The starting design is a 94-residue minibinder that lays its second and third helices, and the loop between them, against strands and nearby loops of a DUF1573 domain-containing protein from Chitinophagaceae. All structures and outcomes here are computed predictions, with no experiment behind them.

Target: MKRIFFIAVSLFMLNNLKAQTSPAKDINSVFQFSNSEYNFGKIPFGKPVKYDLSIKNIGMDSASLDNVQVGCGCTTPEYEKGKRFGPGQTIKLTLGFNGNTMGAFSKFATLYLSGGYSKVVTFKGETFTTPPPTPASTSTSTQKVKQF

Starting binder: SELELKVRAIREITKELVKELEKMIKKTKSDIKDDLIDLKKEAQFFLKNPSYSDKDSFKVAKVIIDFLEDLAKKDPKNAKILKKFIDKLKKAVQ

Predicted complex (target, then binder):
């Protein structure tokens, strides 16, 4: 009976703490991202590409990027794992894609930041094996073929 | 909450999608098989982490929708089933 009353009091106190901490869990109050989506557009099949994402600490505490998880070996994250950056400072994450998906691709990565924050970032594009197709082209694959 | 219910629906639809992809992969002998495997891996990557925020869960659902739309164009044999998942996921993210 005493344990039941202590549990009920603890749940009440935890509920009040949850209400106070909800704004602190908003990642946009502590980190600013240069983007969360990126479109490579049309790229040659098999051509590695990469793009940069900047993360600014807009909070009051020292922070770090502790992990970046990806769904396949086709995506390569490059960053200084666990490097501390203070309020107002910026770090860079580079996401590389190997280009070995034929046609359209859509991928995501999960960033794990200090303070228990996480962020999904996405990228997409389309690979091709010949010069980008133009519906109004007057020649087939190359105009030199007609010359021969 | 309504957002929590939507995220739960997204995760359940994605679990069902993985099961259907496993069936499609077993039946497929063409080069589309690699695309089906890639979609399954992307879906499983999402499901392995239970702690995504509501906003991030919606972002992943949109990635899966984009992948499904591209795959439905390439795979007429499975397009009806793939479009069913597209419609379910689009409704869940609204």
């Amino acid at each position: 009976m005493k344990r039941i009353f202590f549990i009920a009091v603890s749940l009440f106190m935890l509920n009040n703490l949850k209400a106070q901490t909800s704004p602190a869990k908003d990642i946009n109050s502590v980190f600013q991202f240069s983007n969360s989506e990126y479109n490579f557009g049309k790229i040659p099949f098999g051509k590695p590409v990469k793009y940069d994402l900047s993360i600014k600490n807009i909070g009051m505490d020292s922070a770090s990027l502790d992990n970046v998880q990806v769904g396949c070996g086709c995506t390569t994250p490059e960053y200084e794992k666990g490097k501390r950056f203070g309020p107002g400072q910026t770090i860079k994450l580079t996401l590389g894609f190997n280009g070995n998906t034929m046609g359209a691709f859509s991928k995501f990565a999960t960033l794990y930041l200090s303070g228990g924050y996480s962020k999904v970032v996405t990228f997409k594009g389309e690979t091709f094996t010949t010069p980008p197709p133009t519906p109004a082209s007057t020649s087939t694959s190359t105009q030199k073929v007609k010359q021969f | 909450s309504e957002l929590e219910l939507k995220v739960r629906a997204i995760r359940e639809i994605t679990k069902e999608l993985v099961k259907e992809l496993e069936k499609m992969i077993k039946k497929t002998k063409s080069d589309i098989k690699d695309d089906l495997i890639d979609l399954k891996k992307e879906a499983q990557f999402f499901l392995k982490n239970p702690s995504y925020s509501d906003k991030d869960s919606f972002k992943v659902a949109k990635v899966i929708i984009d992948f499904l739309e591209d795959l439905a164009k390439k795979d007429p044999k499975n397009a009806k089933i793939l479009k069913k998942f597209i419609d379910k996921l689009k409704k869940a993210v609204q």

The binder's E42, F45, V60 and V63 gather around the target's F108, while its Y52, D56 and K59 surround the target's V120. Each mutant is made from the incumbent, the best design so far, and compared with it. Changes always refer to binder residues.

Q: Is the target predicted to be bound less tightly after F46L and D56W?

A: Yes, far less tightly. F46, in helix 2, only grazes target F108, while D56, in helix 3, rests against target K119 and V120 and hydrogen-bonds to the V120 backbone. The mutant has no reliable placement. A bulky tryptophan may fit poorly here, but either change could be responsible.

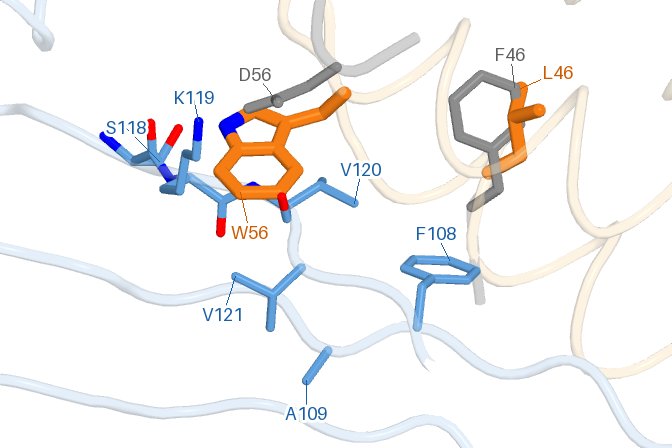
D56W and F46L, overlaid on the earlier pose near target F108, K119 and V120, with old side chains gray, new ones orange and target residues blue. Here and below, any dashes link polar atoms that lie close in one sampled model; the text goes by what most predictions agree on, which may be fewer bonds.

Q: Does the V63P, K74Y mutant hold on to the target more tightly?

A: Seemingly not; its predicted grip loosens greatly. In helix 3, V63 nestles against target S106, K107, F108 and T122, and K74 hydrogen-bonds to the backbone of target M102. No trustworthy complex emerges. Proline plausibly disrupts the helix, though the loss of the lysine may also matter.

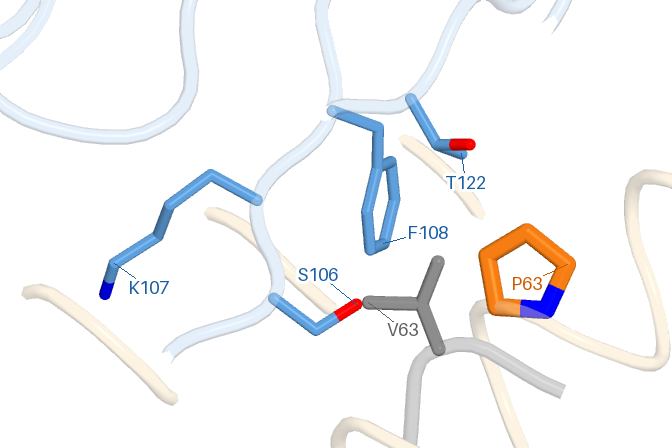
V63P beside target S106, K107, F108 and T122.

Q: Does the D56E, D66N mutant outperform the incumbent at binding?

A: No, it is predicted to fall far short. The longer E56 keeps the backbone hydrogen bond to target V120 but leaves target K119. Position 66, in helix 3, loses its charge and a faint contact with target K124. These small shifts do not readily explain so large a drop.

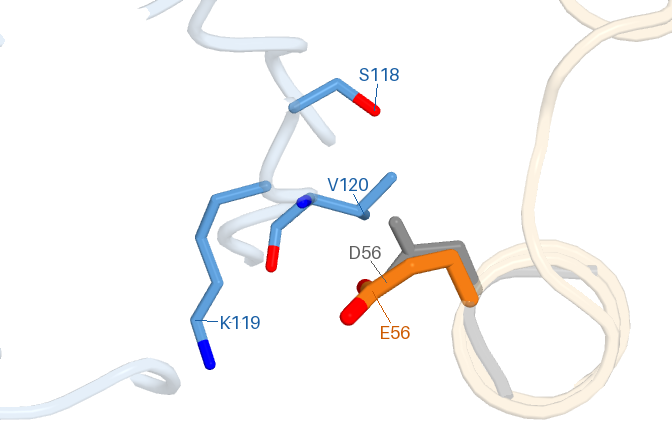
D56E beside target S118, K119 and V120.

Q: Are Y52F and K59F predicted to strengthen or weaken binding?

A: To weaken it sharply. The loop residue Y52 lies against target T110 and V120 and hydrogen-bonds to T110. K59, in helix 3, hydrogen-bonds to target S36 and the V120 backbone. Phenylalanine side chains cannot make such bonds, which may be why the mutant finds no dependable pose.

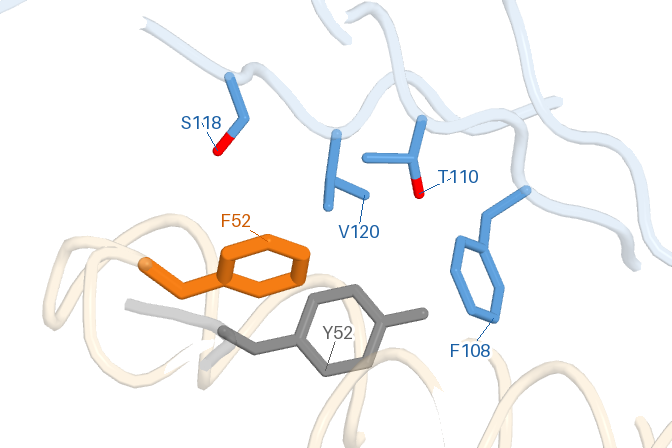
Y52F beside target F108, T110 and V120.

Q: Do Y52V and F67Y leave the target less tightly bound?

A: Yes, much less tightly in the prediction. The short V52 loses target T110 and scarcely reaches target V120. Position 67, in helix 3, skims target S106 and K107 with either ring. The lost tyrosine contacts are the likelier cause, although neither change is tested alone.

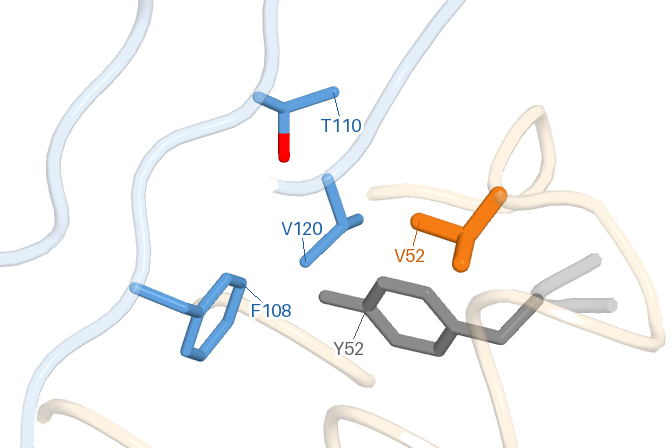
Y52V beside target T110 and V120.

Q: Does the D56S mutant grip the target more firmly?

A: Apparently not; its modelled hold is far weaker. Serine still touches target V120 but loses the backbone hydrogen bond and the contact with target K119. Binder K59 trades its proximity to that like-charged lysine for a salt bridge with target E37, without rescuing the mutant. This lone change suggests that aspartate's shape and charge suit the site.

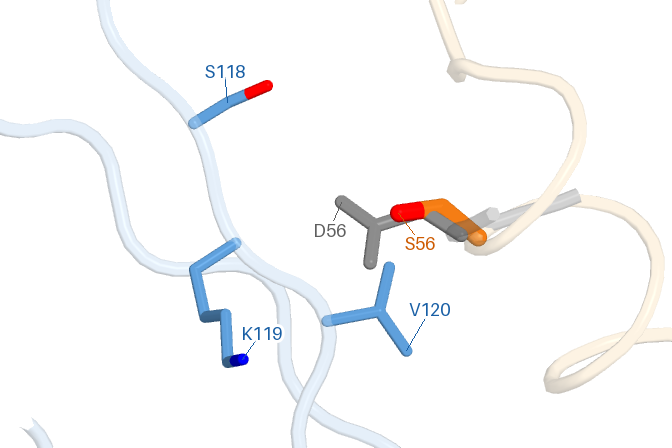
D56S beside target K119 and V120.

Q: Does the F45D, D56E mutant bind better than the incumbent?

A: No, it is computed to do far worse. F45, in helix 2, covers target Q69, V70, G71 and F108, whereas D45 loses F108 and only brushes the rest. E56 preserves the aspartate's contacts this time. A short, charged group probably suits this largely nonpolar patch poorly, but D56E may contribute.

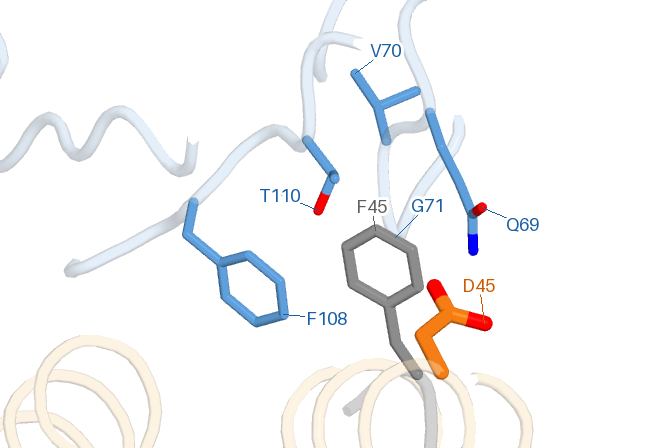
F45D beside target Q69, V70, G71 and F108.

Q: Is F45L expected to strengthen or weaken binding?

A: Neither; predicted binding stays about the same, and the incumbent stands. Leucine covers target Q69, V70, G71 and F108 as phenylalanine does, suggesting that the patch needs hydrophobic bulk but can do without a ring.

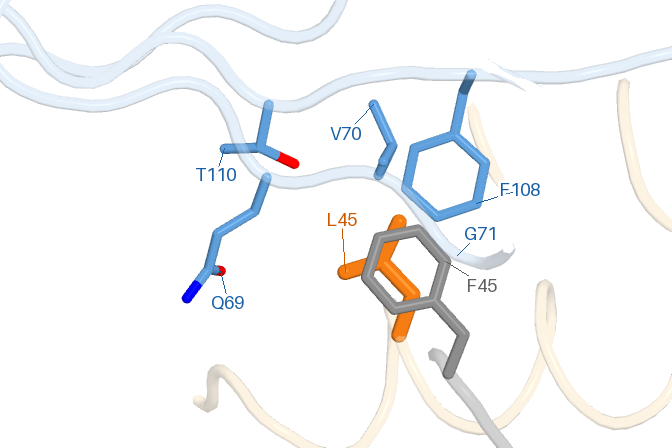
F45L beside target Q69, V70, G71 and F108.

Q: Is the target held less tightly after E42D and D56R?

A: Yes, predicted binding falls steeply. E42, in helix 2, lies along target K107 and F108; D42 keeps F108 and forms a salt bridge with K107. R56 hydrogen-bonds to target S118 but gives up target K119 and the V120 backbone bond. Placing a positive charge near that lysine may cost more than the new bonds return.

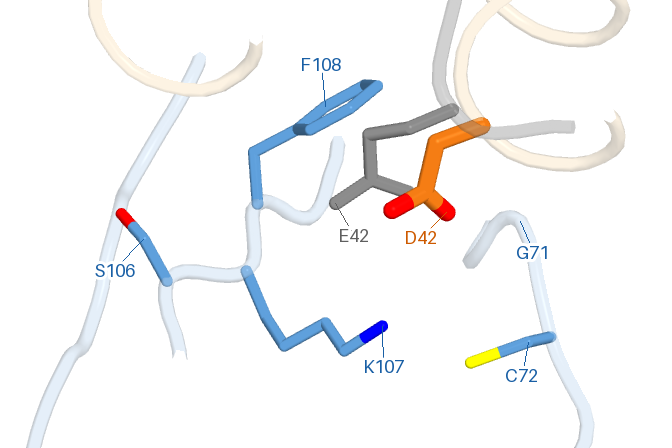
E42D beside target K107 and F108.

Q: Does the F45M, D70N mutant hold the target more tightly?

A: Seemingly yes, according to the prediction, and it becomes the incumbent, carrying both changes forward. M45 covers target Q69, V70, G71 and F108, while N70, in helix 3, meets target A104 as aspartate did. Flexible methionine might fit more snugly, or a neutral amide might sit better by alanine. These unchanged partners leave the cause open.

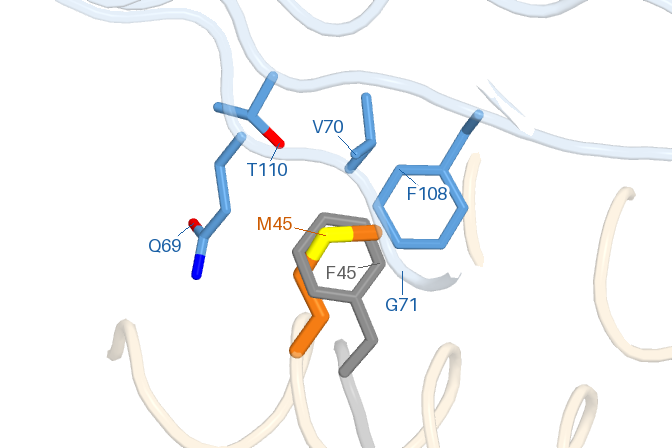
F45M beside target Q69, V70, G71 and F108.

Q: Does the E42W, K59E mutant outdo the incumbent at binding?

A: No, it is predicted to lag far behind. In the incumbent, E42 also hydrogen-bonds to the backbone of target F108. Tryptophan reaches target V70 and G71 but drops that bond and target K107. E59 loses target S36 and nearly lets go of V120. Added bulk apparently fails to offset the combined losses.

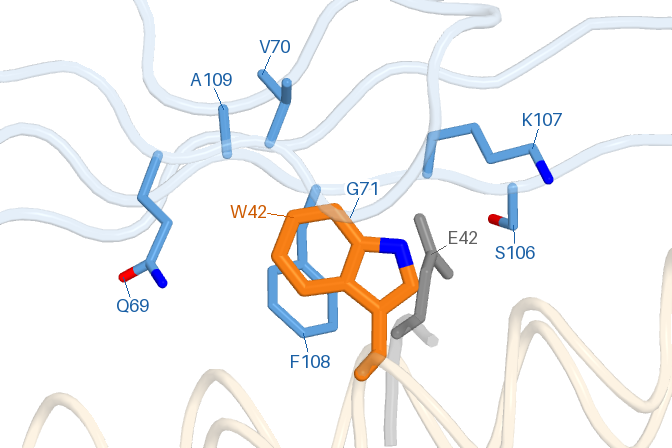
E42W beside target V70, G71, K107 and F108.

Q: Is V60I predicted to tighten or loosen binding?

A: Neither; it stays much the same, so valine remains. Both side chains sit in helix 3 against target F108 and V120. Isoleucine branches near the backbone as valine does, and its extra carbon seems to fit without adding much.

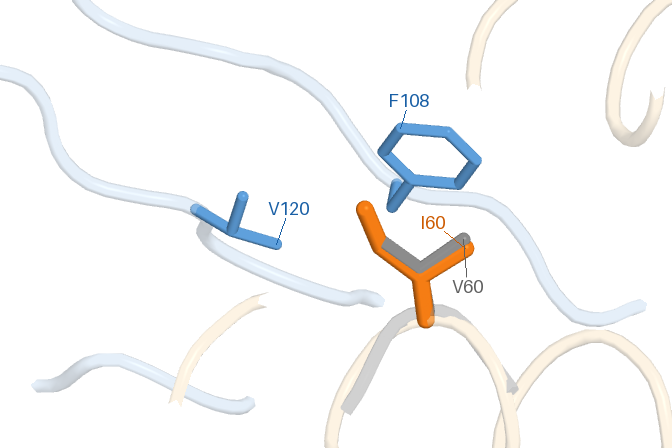
V60I beside target F108 and V120.

Q: Is binding looser after E42Q and V60L?

A: Yes, far looser as modelled. Q42 hydrogen-bonds to the backbone of target S106 instead of F108. L60 still meets target F108 and V120, but binder M45 slips off target G71. The lost charge or leucine's different branching may disturb the fit around F108.

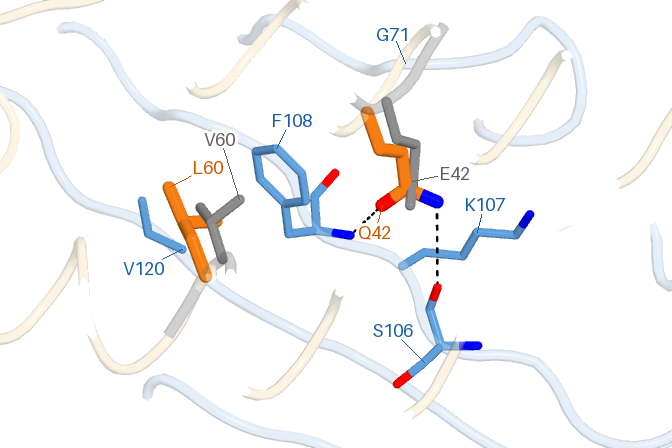
E42Q and V60L beside target S106, K107, F108 and V120.

Q: Does the F46V, Y52A mutant cling to the target more tightly?

A: It seems not; the computed grip slackens greatly. V46 settles against target F108, and binder E42 gains a salt bridge with target K107. However, A52 abandons target T110 and V120, touching and hydrogen-bonding to target S118 instead. Losing tyrosine's reach and hydroxyl probably outweighs the gains.

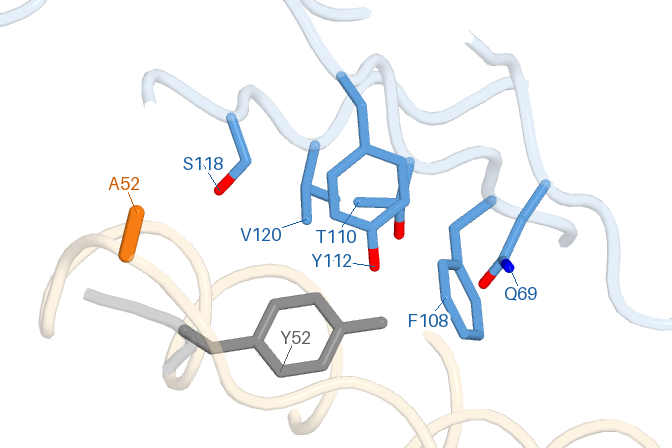
Y52A beside target T110, S118 and V120.

Q: Does the V60D mutant outperform the incumbent?

A: No, predicted binding is far worse. Valine's contacts with target F108 and V120 give way to a complex with no reliable arrangement. Burying a charge between these hydrophobic side chains is likely to be costly.

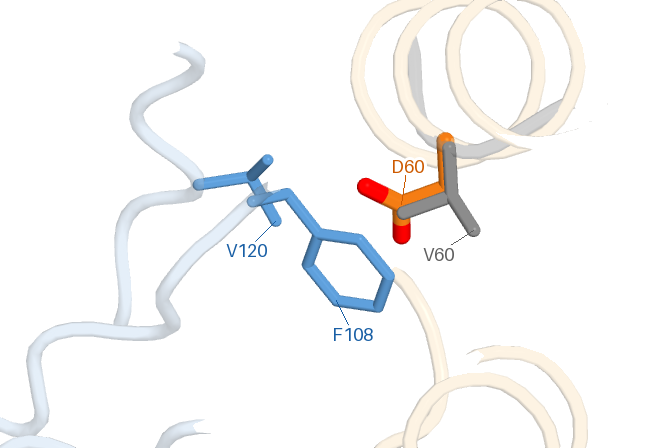
V60D overlaid on the earlier pose, beside target F108 and V120.

Q: Is F67N predicted to strengthen or weaken binding?

A: To strengthen it, and the mutant becomes the incumbent. Phenylalanine merely skims target S106 and K107, whereas asparagine sits against S106 and hydrogen-bonds to its backbone. Binder D66 also gains a hydrogen bond to S106, binder D38 meets target C72, and binder E42 exchanges target K107 for G71. A small amide seems to let the helix settle against this polar stretch.

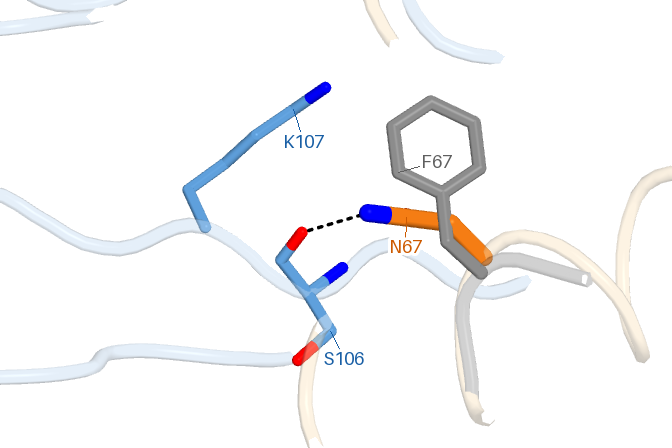
F67N beside target S106 and K107.

The best design carries F45M, F67N and D70N. It is predicted to bind far better than the start, with a confidently modelled interface.

Final binder: SELELKVRAIREITKELVKELEKMIKKTKSDIKDDLIDLKKEAQMFLKNPSYSDKDSFKVAKVIIDNLENLAKKDPKNAKILKKFIDKLKKAVQ

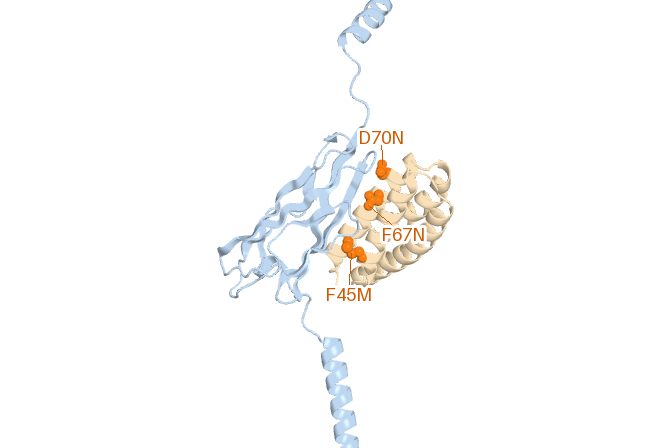
The final complex, with the target pale blue, the binder pale orange and side chains that differ from the start as orange spheres.

The predictions favor hydrophobic cover for the target's F108 and V120. Binder position 45 accepts methionine, leucine or phenylalanine, position 60 accepts valine or isoleucine, and V63 completes the patch.

Around that core, they favor polar side chains able to reach the target's backbone: D56 at V120, N67 at S106, N70 at A104 and K74 at M102. Binder Y52 and K59, which hydrogen-bond to target T110 and S36, look worth keeping, as does E42, although all three are changed only alongside other positions.

The predictions discourage a charge at binder position 60 and replacing D56. Less certainly, they also count against aspartate at 45, proline at 63 and a short side chain at 52.